# Editing a minibinder against pike 5-hydroxymethyl-dUMP N-hydrolase

The starting design is a 63-residue minibinder that lays three strands across a helix and the neighbouring strands of its target, 5-hydroxymethyl-dUMP N-hydrolase from Esox lucius. All structures and binding outcomes here are computed, not measured.

Target: MHIYFCGSIRGGRQDVIIYQRIVQTLQKYGEVLTEHVSHSDLSERGEDAVQDGDKFIHDRDMEWLVMSDVIIAEVTQPSLGVGYELGSARGMRKKILCLFRPSSGKSLSAMVRGAVDGSLFQVRDYKEEEVEGILEEYFKGLSKD

Starting binder: SEKYLLMIMYLAKGETTTLKFIVNSKEEGKELAEIVKEALEKNGVDLKAFEYVVMKAREKELN

In silico complex, binder last:
């Protein structure tokens, strides 16, 4: 199973910590694609990585979406990039789980909450300590369906 | 007997190119990616970005 994980690149320390925790947990269920954690060796972005264009980031992330079976998105920190990826993945009819922390004091966009369709697109509100259990429940539900 | 998918992506001349290979290990995938990068540079390709991932292959990648 190939899993794409996305979350805001503009998140604070708490977001970075929870992203790492989620990605580590997801590795139990499949091969994880994400810009938030090295896959094999980030040094292979080469000495010209600082010259990466917006086009490369877009095209890489879209290719990762295309090849993935499941999309896991942490959506607490607002991000146009994450929203774009979610809209694209939904149009591809990918299996999507969005994870939102109400403790942030933020509200999740109606465009994301309203995308829930009872099958492929899901949204779960969570507390950080619940995240492994939520992911376990989600992946067990995928096997039974 | 486990197979891996190497996926290379690079940016040159304003276009992103994707190359895919089946390899026998993550280490072989990394070595091949380095060989491909060097070959592109040796042939004068102005690489603006070069990245790769190596993942366990799924059955659909083997057919």

Binder M9, L11, T16, A49 and E51 gather around target F56, with E51 also forming salt bridges to target R45 and R60. Along the third strand, binder V53 and M55 cover target L33, and just beyond it binder R58 reaches target H2 and D69.

Each round edits the reference, the best design so far, and only improvements carry forward. Residues belong to the binder unless labelled as the target's.

## Round 1: M55F, R58N

Carrying M55F and R58N, the binder is about unchanged in predicted binding. F55 keeps methionine's partners and adds target M67. N58 gives up the salt bridge but hydrogen-bonds to target H2 and D69, so a neutral polar group may suffice here.

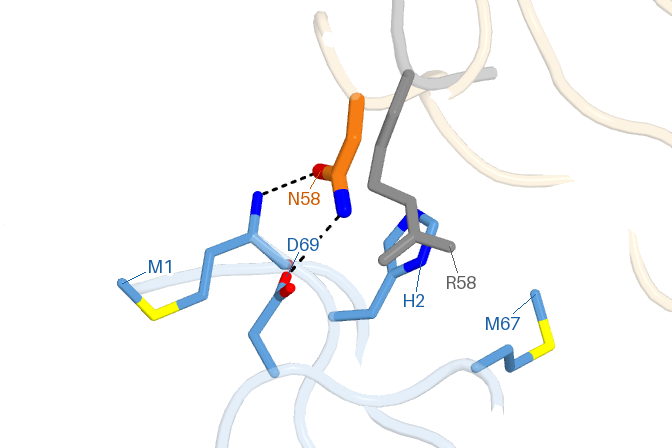
R58N beside target H2 and D69, with the old side chain gray, the new one orange and target residues blue. Each close-up shows one of several predicted models, with close polar atoms joined by dashes; only those that persist from model to model count as bonds in the text.

## Round 2: L11W, E34H

With L11W and E34H built in, the target is expected to find the binder a looser partner. W11 stays on target F56 and adds target D52, while helix position 34 makes no steady contact either way. The contacts don't explain the loss.

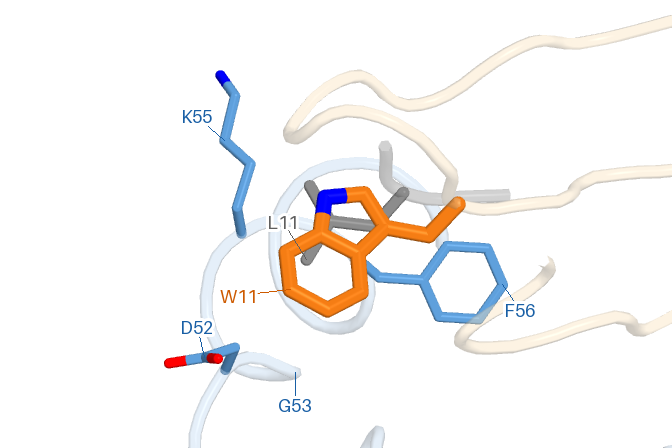
L11W beside target D52, K55 and F56.

## Round 3: E15W, A49Y, V53S

Against the reference, E15W with A49Y and V53S likely loses on predicted binding. The variant cannot be placed reliably. Tyrosine might crowd target F56, and serine offers target L33 less nonpolar surface, but both are conjecture.

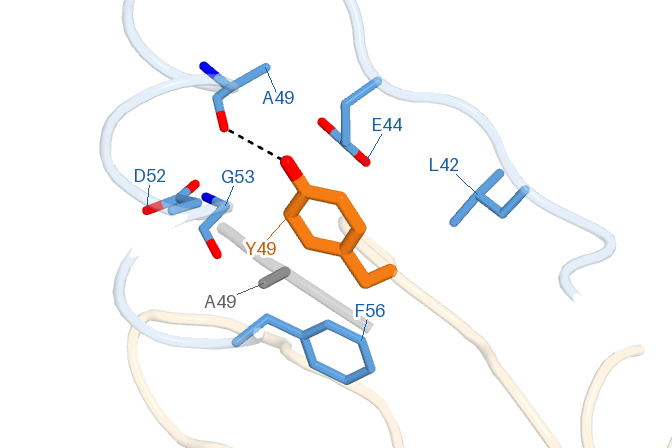
A49Y near target D52, G53 and F56.

## Round 4: E51M, K56H

According to the prediction, the E51M, K56H variant binds worse than the reference. M51 lies against target F56 and W64 but cannot pair with the arginines, a plausible cost. H56 adds hydrogen bonding to target E31, yet the binder shifts and R58 loses its hydrogen bond to target H2.

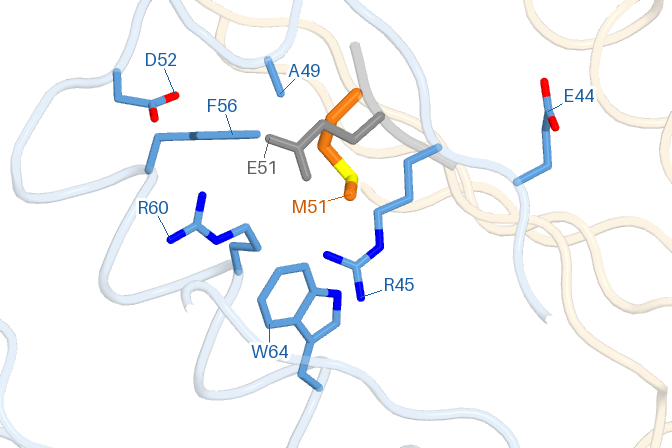
E51M among target R45, F56, R60 and W64.

## Round 5: L11Y, T18S, M55L

Carrying L11Y, T18S and M55L, the binder improves in predicted binding and becomes the reference. On the first strand, Y11 keeps target F56, reaches target K55 and hydrogen-bonds to target D52. S18 still only grazes target E63, and L55 keeps methionine's partners. Tyrosine seems suited to this boundary between aromatic and charged surface, though its contribution isn't isolated.

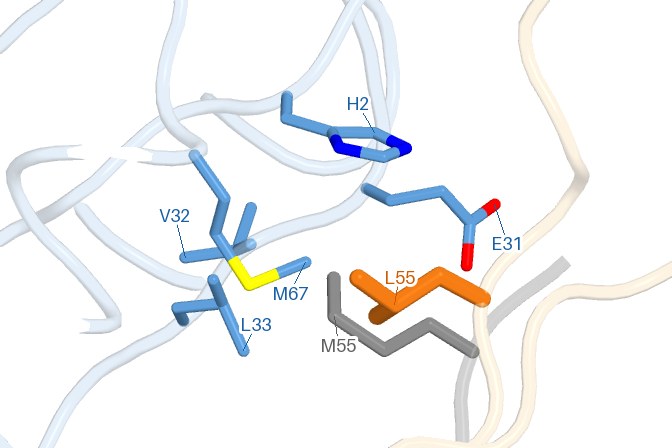
M55L against target H2, E31 and L33.

## Round 6: M9W, G14Y, E51D

With M9W, G14Y and E51D, the target is expected to find about as good a partner as the reference. W9 spreads onto target W64 and M67, and loop residue Y14 meets target D52. D51 keeps the salt bridge to target R60 but not to target R45. The binder shifts and K20 loses its bridge to target E63, so gains and losses may cancel.

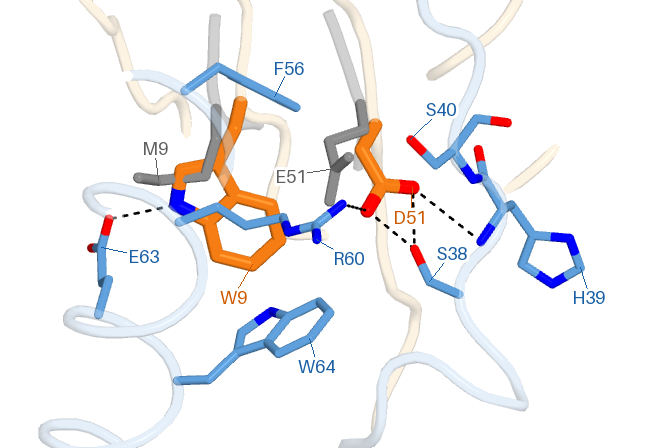
E51D and M9W with target S38, F56, R60 and E63.

## Round 7: Y10F, E51F, L55M

Y10F with E51F and L55M likely loses to the reference on computed binding. Position 10 stays marginal, and M55 has leucine's neighbours. F51 touches target R45, R60 and W64, but a neutral ring forms no salt bridge, which may be the cost.

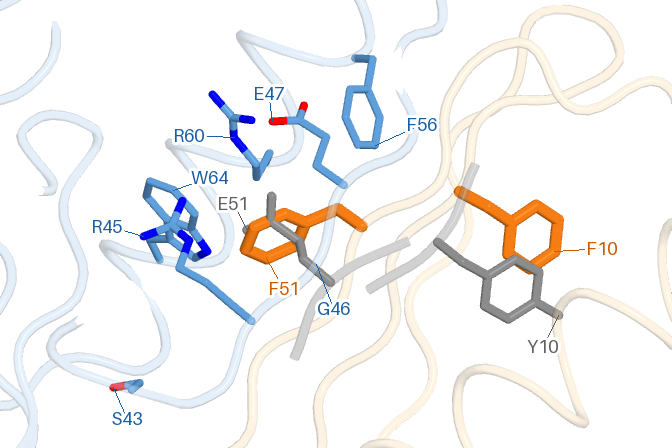
E51F and Y10F with target R45, F56, R60 and W64.

## Round 8: K26N, K30N, A49N, L55H

The K26N, K30N, A49N, L55H variant is predicted to bind far worse than the reference. There is no trustworthy pose to inspect. The edits remove the charge that paired K26 with target E31 and put polar groups where nonpolar ones met target F56 and L33; any of these could hurt.

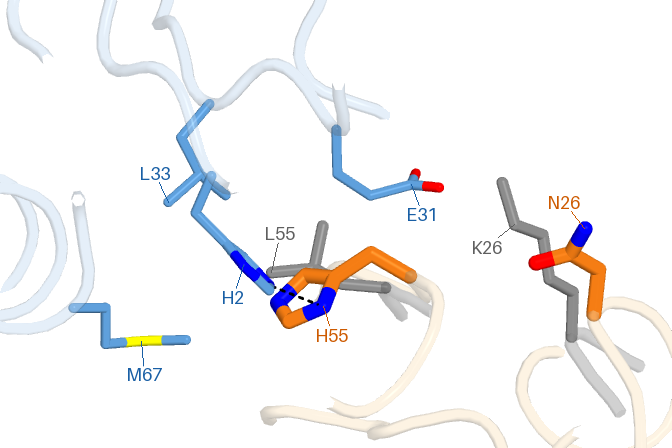
L55H and K26N near target H2, E31 and L33.

## Round 9: V45I, A49G, E51Y, V53E

Carrying V45I, A49G, E51Y and V53E, the binder is impaired in modelled binding. I45 stays off the interface, G49 largely lets go of target F56, and Y51 exchanges salt bridges for packing and a hydrogen bond to target W64. E53 picks up target R45, apparently without making up the difference.

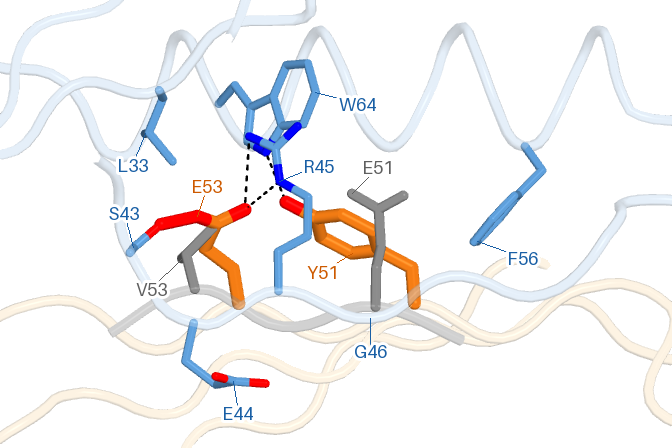
E51Y and V53E with target L33, R45, F56 and W64.

## Round 10: K20H, V53E, L55A

If K20H, V53E and L55A go in, the target is predicted to find a looser partner. H20 trades the salt bridge to target E63 for a hydrogen bond, A55 falls short of target L33, and E53 hydrogen-bonds to target H36 in a shifted pose. Thinner nonpolar cover over target L33 may contribute.

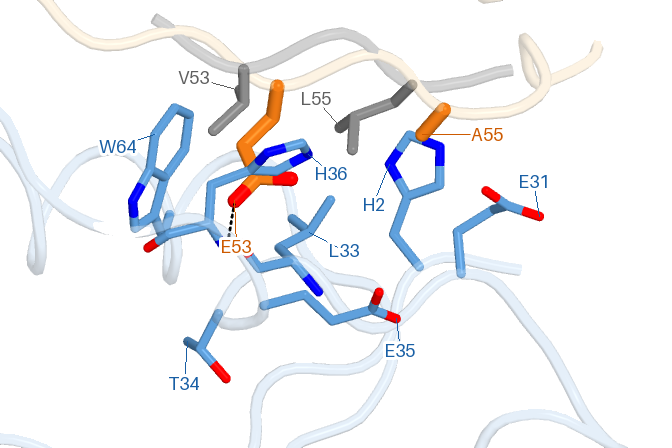
V53E and L55A around target E31, L33 and H36.

## Round 11: K30Y, A49H

Against the reference, K30Y with A49H likely loses on predicted binding. Y30 finds target H39, and H49 touches target D48, G53 and F56. The binder moves, suggesting that the original fit cannot accommodate the added bulk.

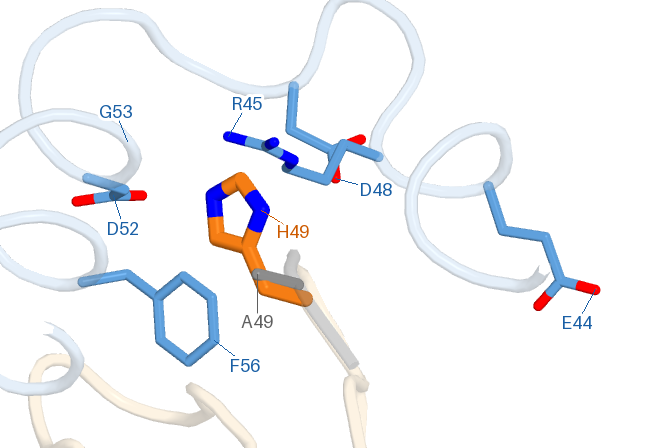
A49H beside target D48, G53 and F56.

## Round 12: E51W, V53I

As computed, the E51W, V53I variant binds worse than the reference. W51 spreads over target F56, R60 and W64, while I53 only brushes target L33 as the pose changes. Again, aromatic surface seems a poor exchange for the carboxylate.

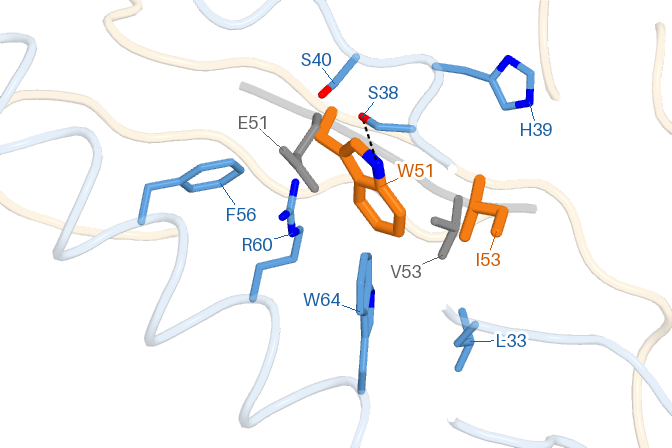
E51W and V53I with target L33, F56, R60 and W64.

## Round 13: Y10F, Y11F, S18R, R58N

Carrying Y10F, Y11F, S18R and R58N, the binder roughly matches the reference in predicted binding. F10 remains peripheral, and F11 keeps tyrosine's packing without its hydrogen bond. In a shifted pose, R18 gains a salt bridge to target E63, perhaps offsetting those lost to target D69 and R45. N58 still hydrogen-bonds to target H2.

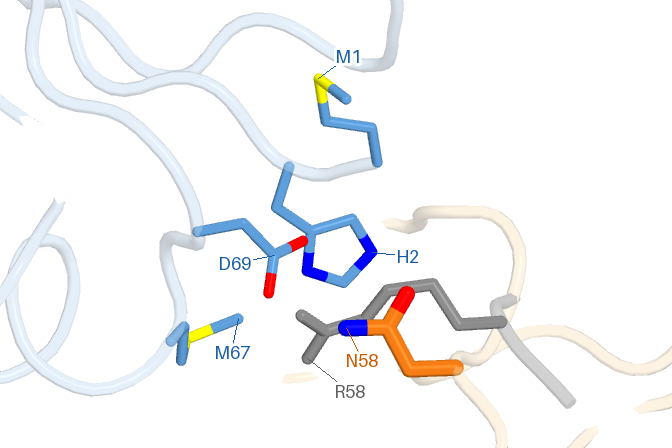
R58N near target M1, H2 and D69.

## Round 14: Y10V, F50V, E51H, K56H

With Y10V, F50V, E51H and K56H, the target is expected to find a far looser partner. V10 stays marginal, H56 hydrogen-bonds to target E31, and V50 and H51 pair with the backbone of target S43 and L42. Losing E51's salt bridges probably matters, but the contacts don't explain so large a drop.

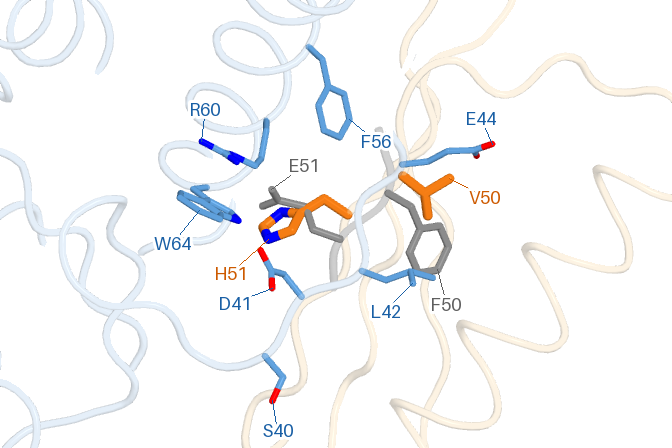
E51H and F50V with target L42, F56 and R60.

## Round 15: Y10S, K37Y, Y52Q

Y10S with K37Y and Y52Q likely loses to the reference on modelled binding. Positions 10 and 52 hardly engage the target before or after. On the helix, Y37 meets target R45 in place of lysine's salt bridge to target E44, and E51 loses its bridge to target R45. Poorer charge pairing is a reasonable reading.

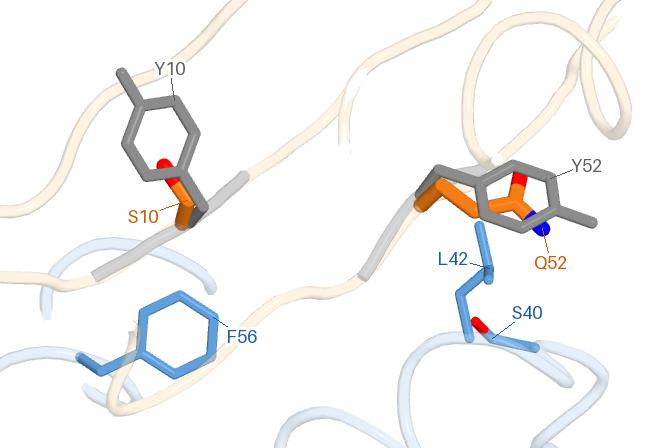
Y52Q and Y10S near target S40, L42 and F56.

## Round 16: Y11H, K37Y, R58L

The prediction has the Y11H, K37Y, R58L variant binding worse than the reference. H11 loses target D52, Y37 loses target E44, and L58 rests on target M1 and H2 without hydrogen bonding. Each edit removes polar interactions, so the cost may be shared.

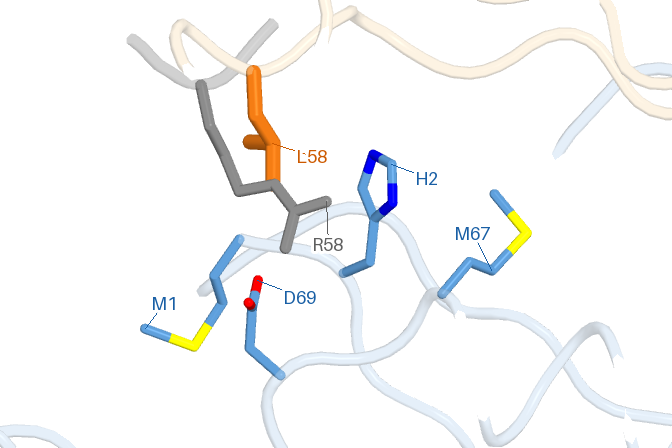
R58L near target M1, H2 and D69.

## Round 17: M7N, A12S

Carrying M7N and A12S, the binder improves in predicted binding, and both first-strand edits join the reference. N7 keeps target M67 but leaves target E63, while position 12 has no steady partner before or after. The contacts offer no clear reason for the gain.

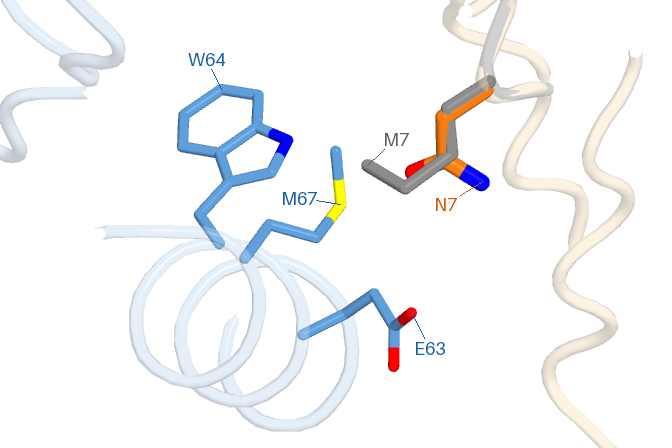
M7N beside target E63, W64 and M67.

## Round 18: V53L, V54H, R58I

If V53L, V54H and R58I go in, the target is predicted to find a much looser partner. L53 swaps target H39 for target L42, and H54 hydrogen-bonds to target D41. I58 abandons arginine's polar network and K26 loses its bridge to target E31, which plausibly outweighs the additions.

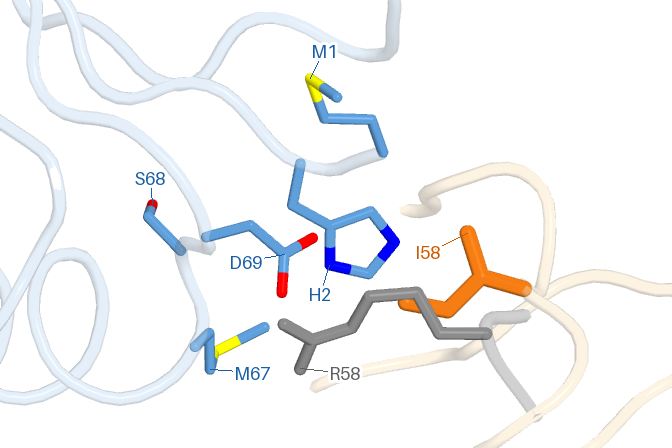
R58I near target H2, M67 and D69.

## Round 19: K13G, E34K, D46E, E61D

Against the reference, K13G with E34K, D46E and E61D likely wins on predicted binding, and all are kept. G13 and E46 make no steady contact, D61 only skims target H2, and K34 eases off target L42. The contacts don't account for the gain; loop geometry or attraction between K34 and the target's acidic loop might.

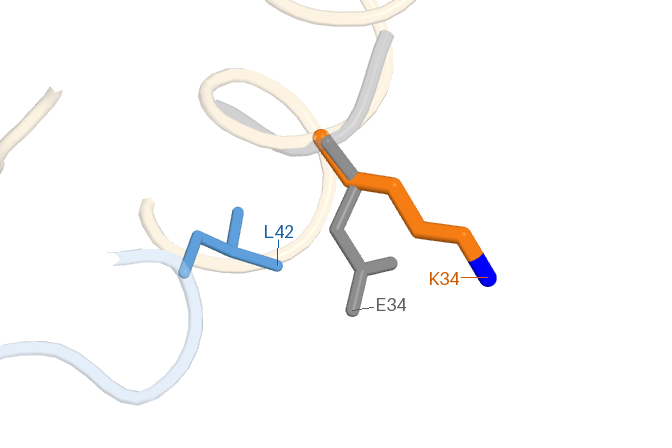
E34K beside target L42.

## The resulting design

The best design carries M7N, L11Y, A12S, K13G, T18S, E34K, D46E, M55L and E61D. It is predicted to bind far better than the start, with a confidently modelled interface.

Final binder: SEKYLLNIMYYSGGETTSLKFIVNSKEEGKELAKIVKEALEKNGVELKAFEYVVLKAREKDLN

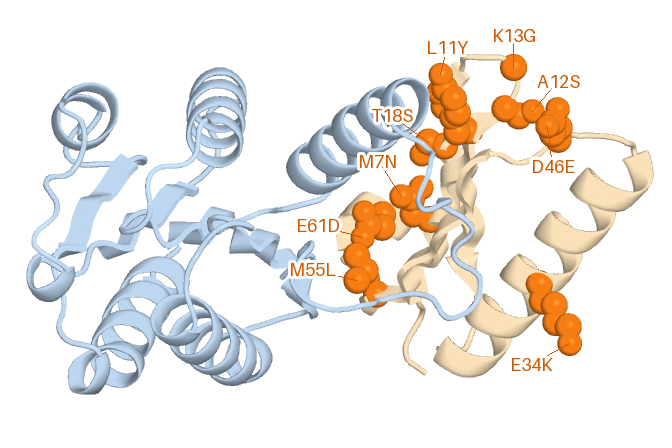
The final complex, with the target pale blue, the binder pale orange and side chains that differ from the start as orange spheres.

## What this target wants

Because edits always come in groups, these preferences are inferences. Around target F56, the predictions favor nonpolar packing from M9, a small alanine at 49, and tyrosine or phenylalanine at 11, with T16 hydrogen-bonding to target D59. They also favor an acid at 51, paired with target R60. Aspartate appears tolerated, whereas every variant without the acid fares worse.

Over target L33, the predictions favor valine at 53 and a substantial nonpolar residue, such as leucine, at 55. At 58 they favor a side chain that hydrogen-bonds to target H2, either arginine or asparagine. Lysines at 20, 26, 30 and 37 complement the target's surrounding acids.

The changes to avoid, on these predictions, are neutralizing 51, replacing A49 or V53, putting alanine or histidine at 55, making 58 aliphatic and giving up those lysines. Larger side chains often add contacts here without improving computed binding.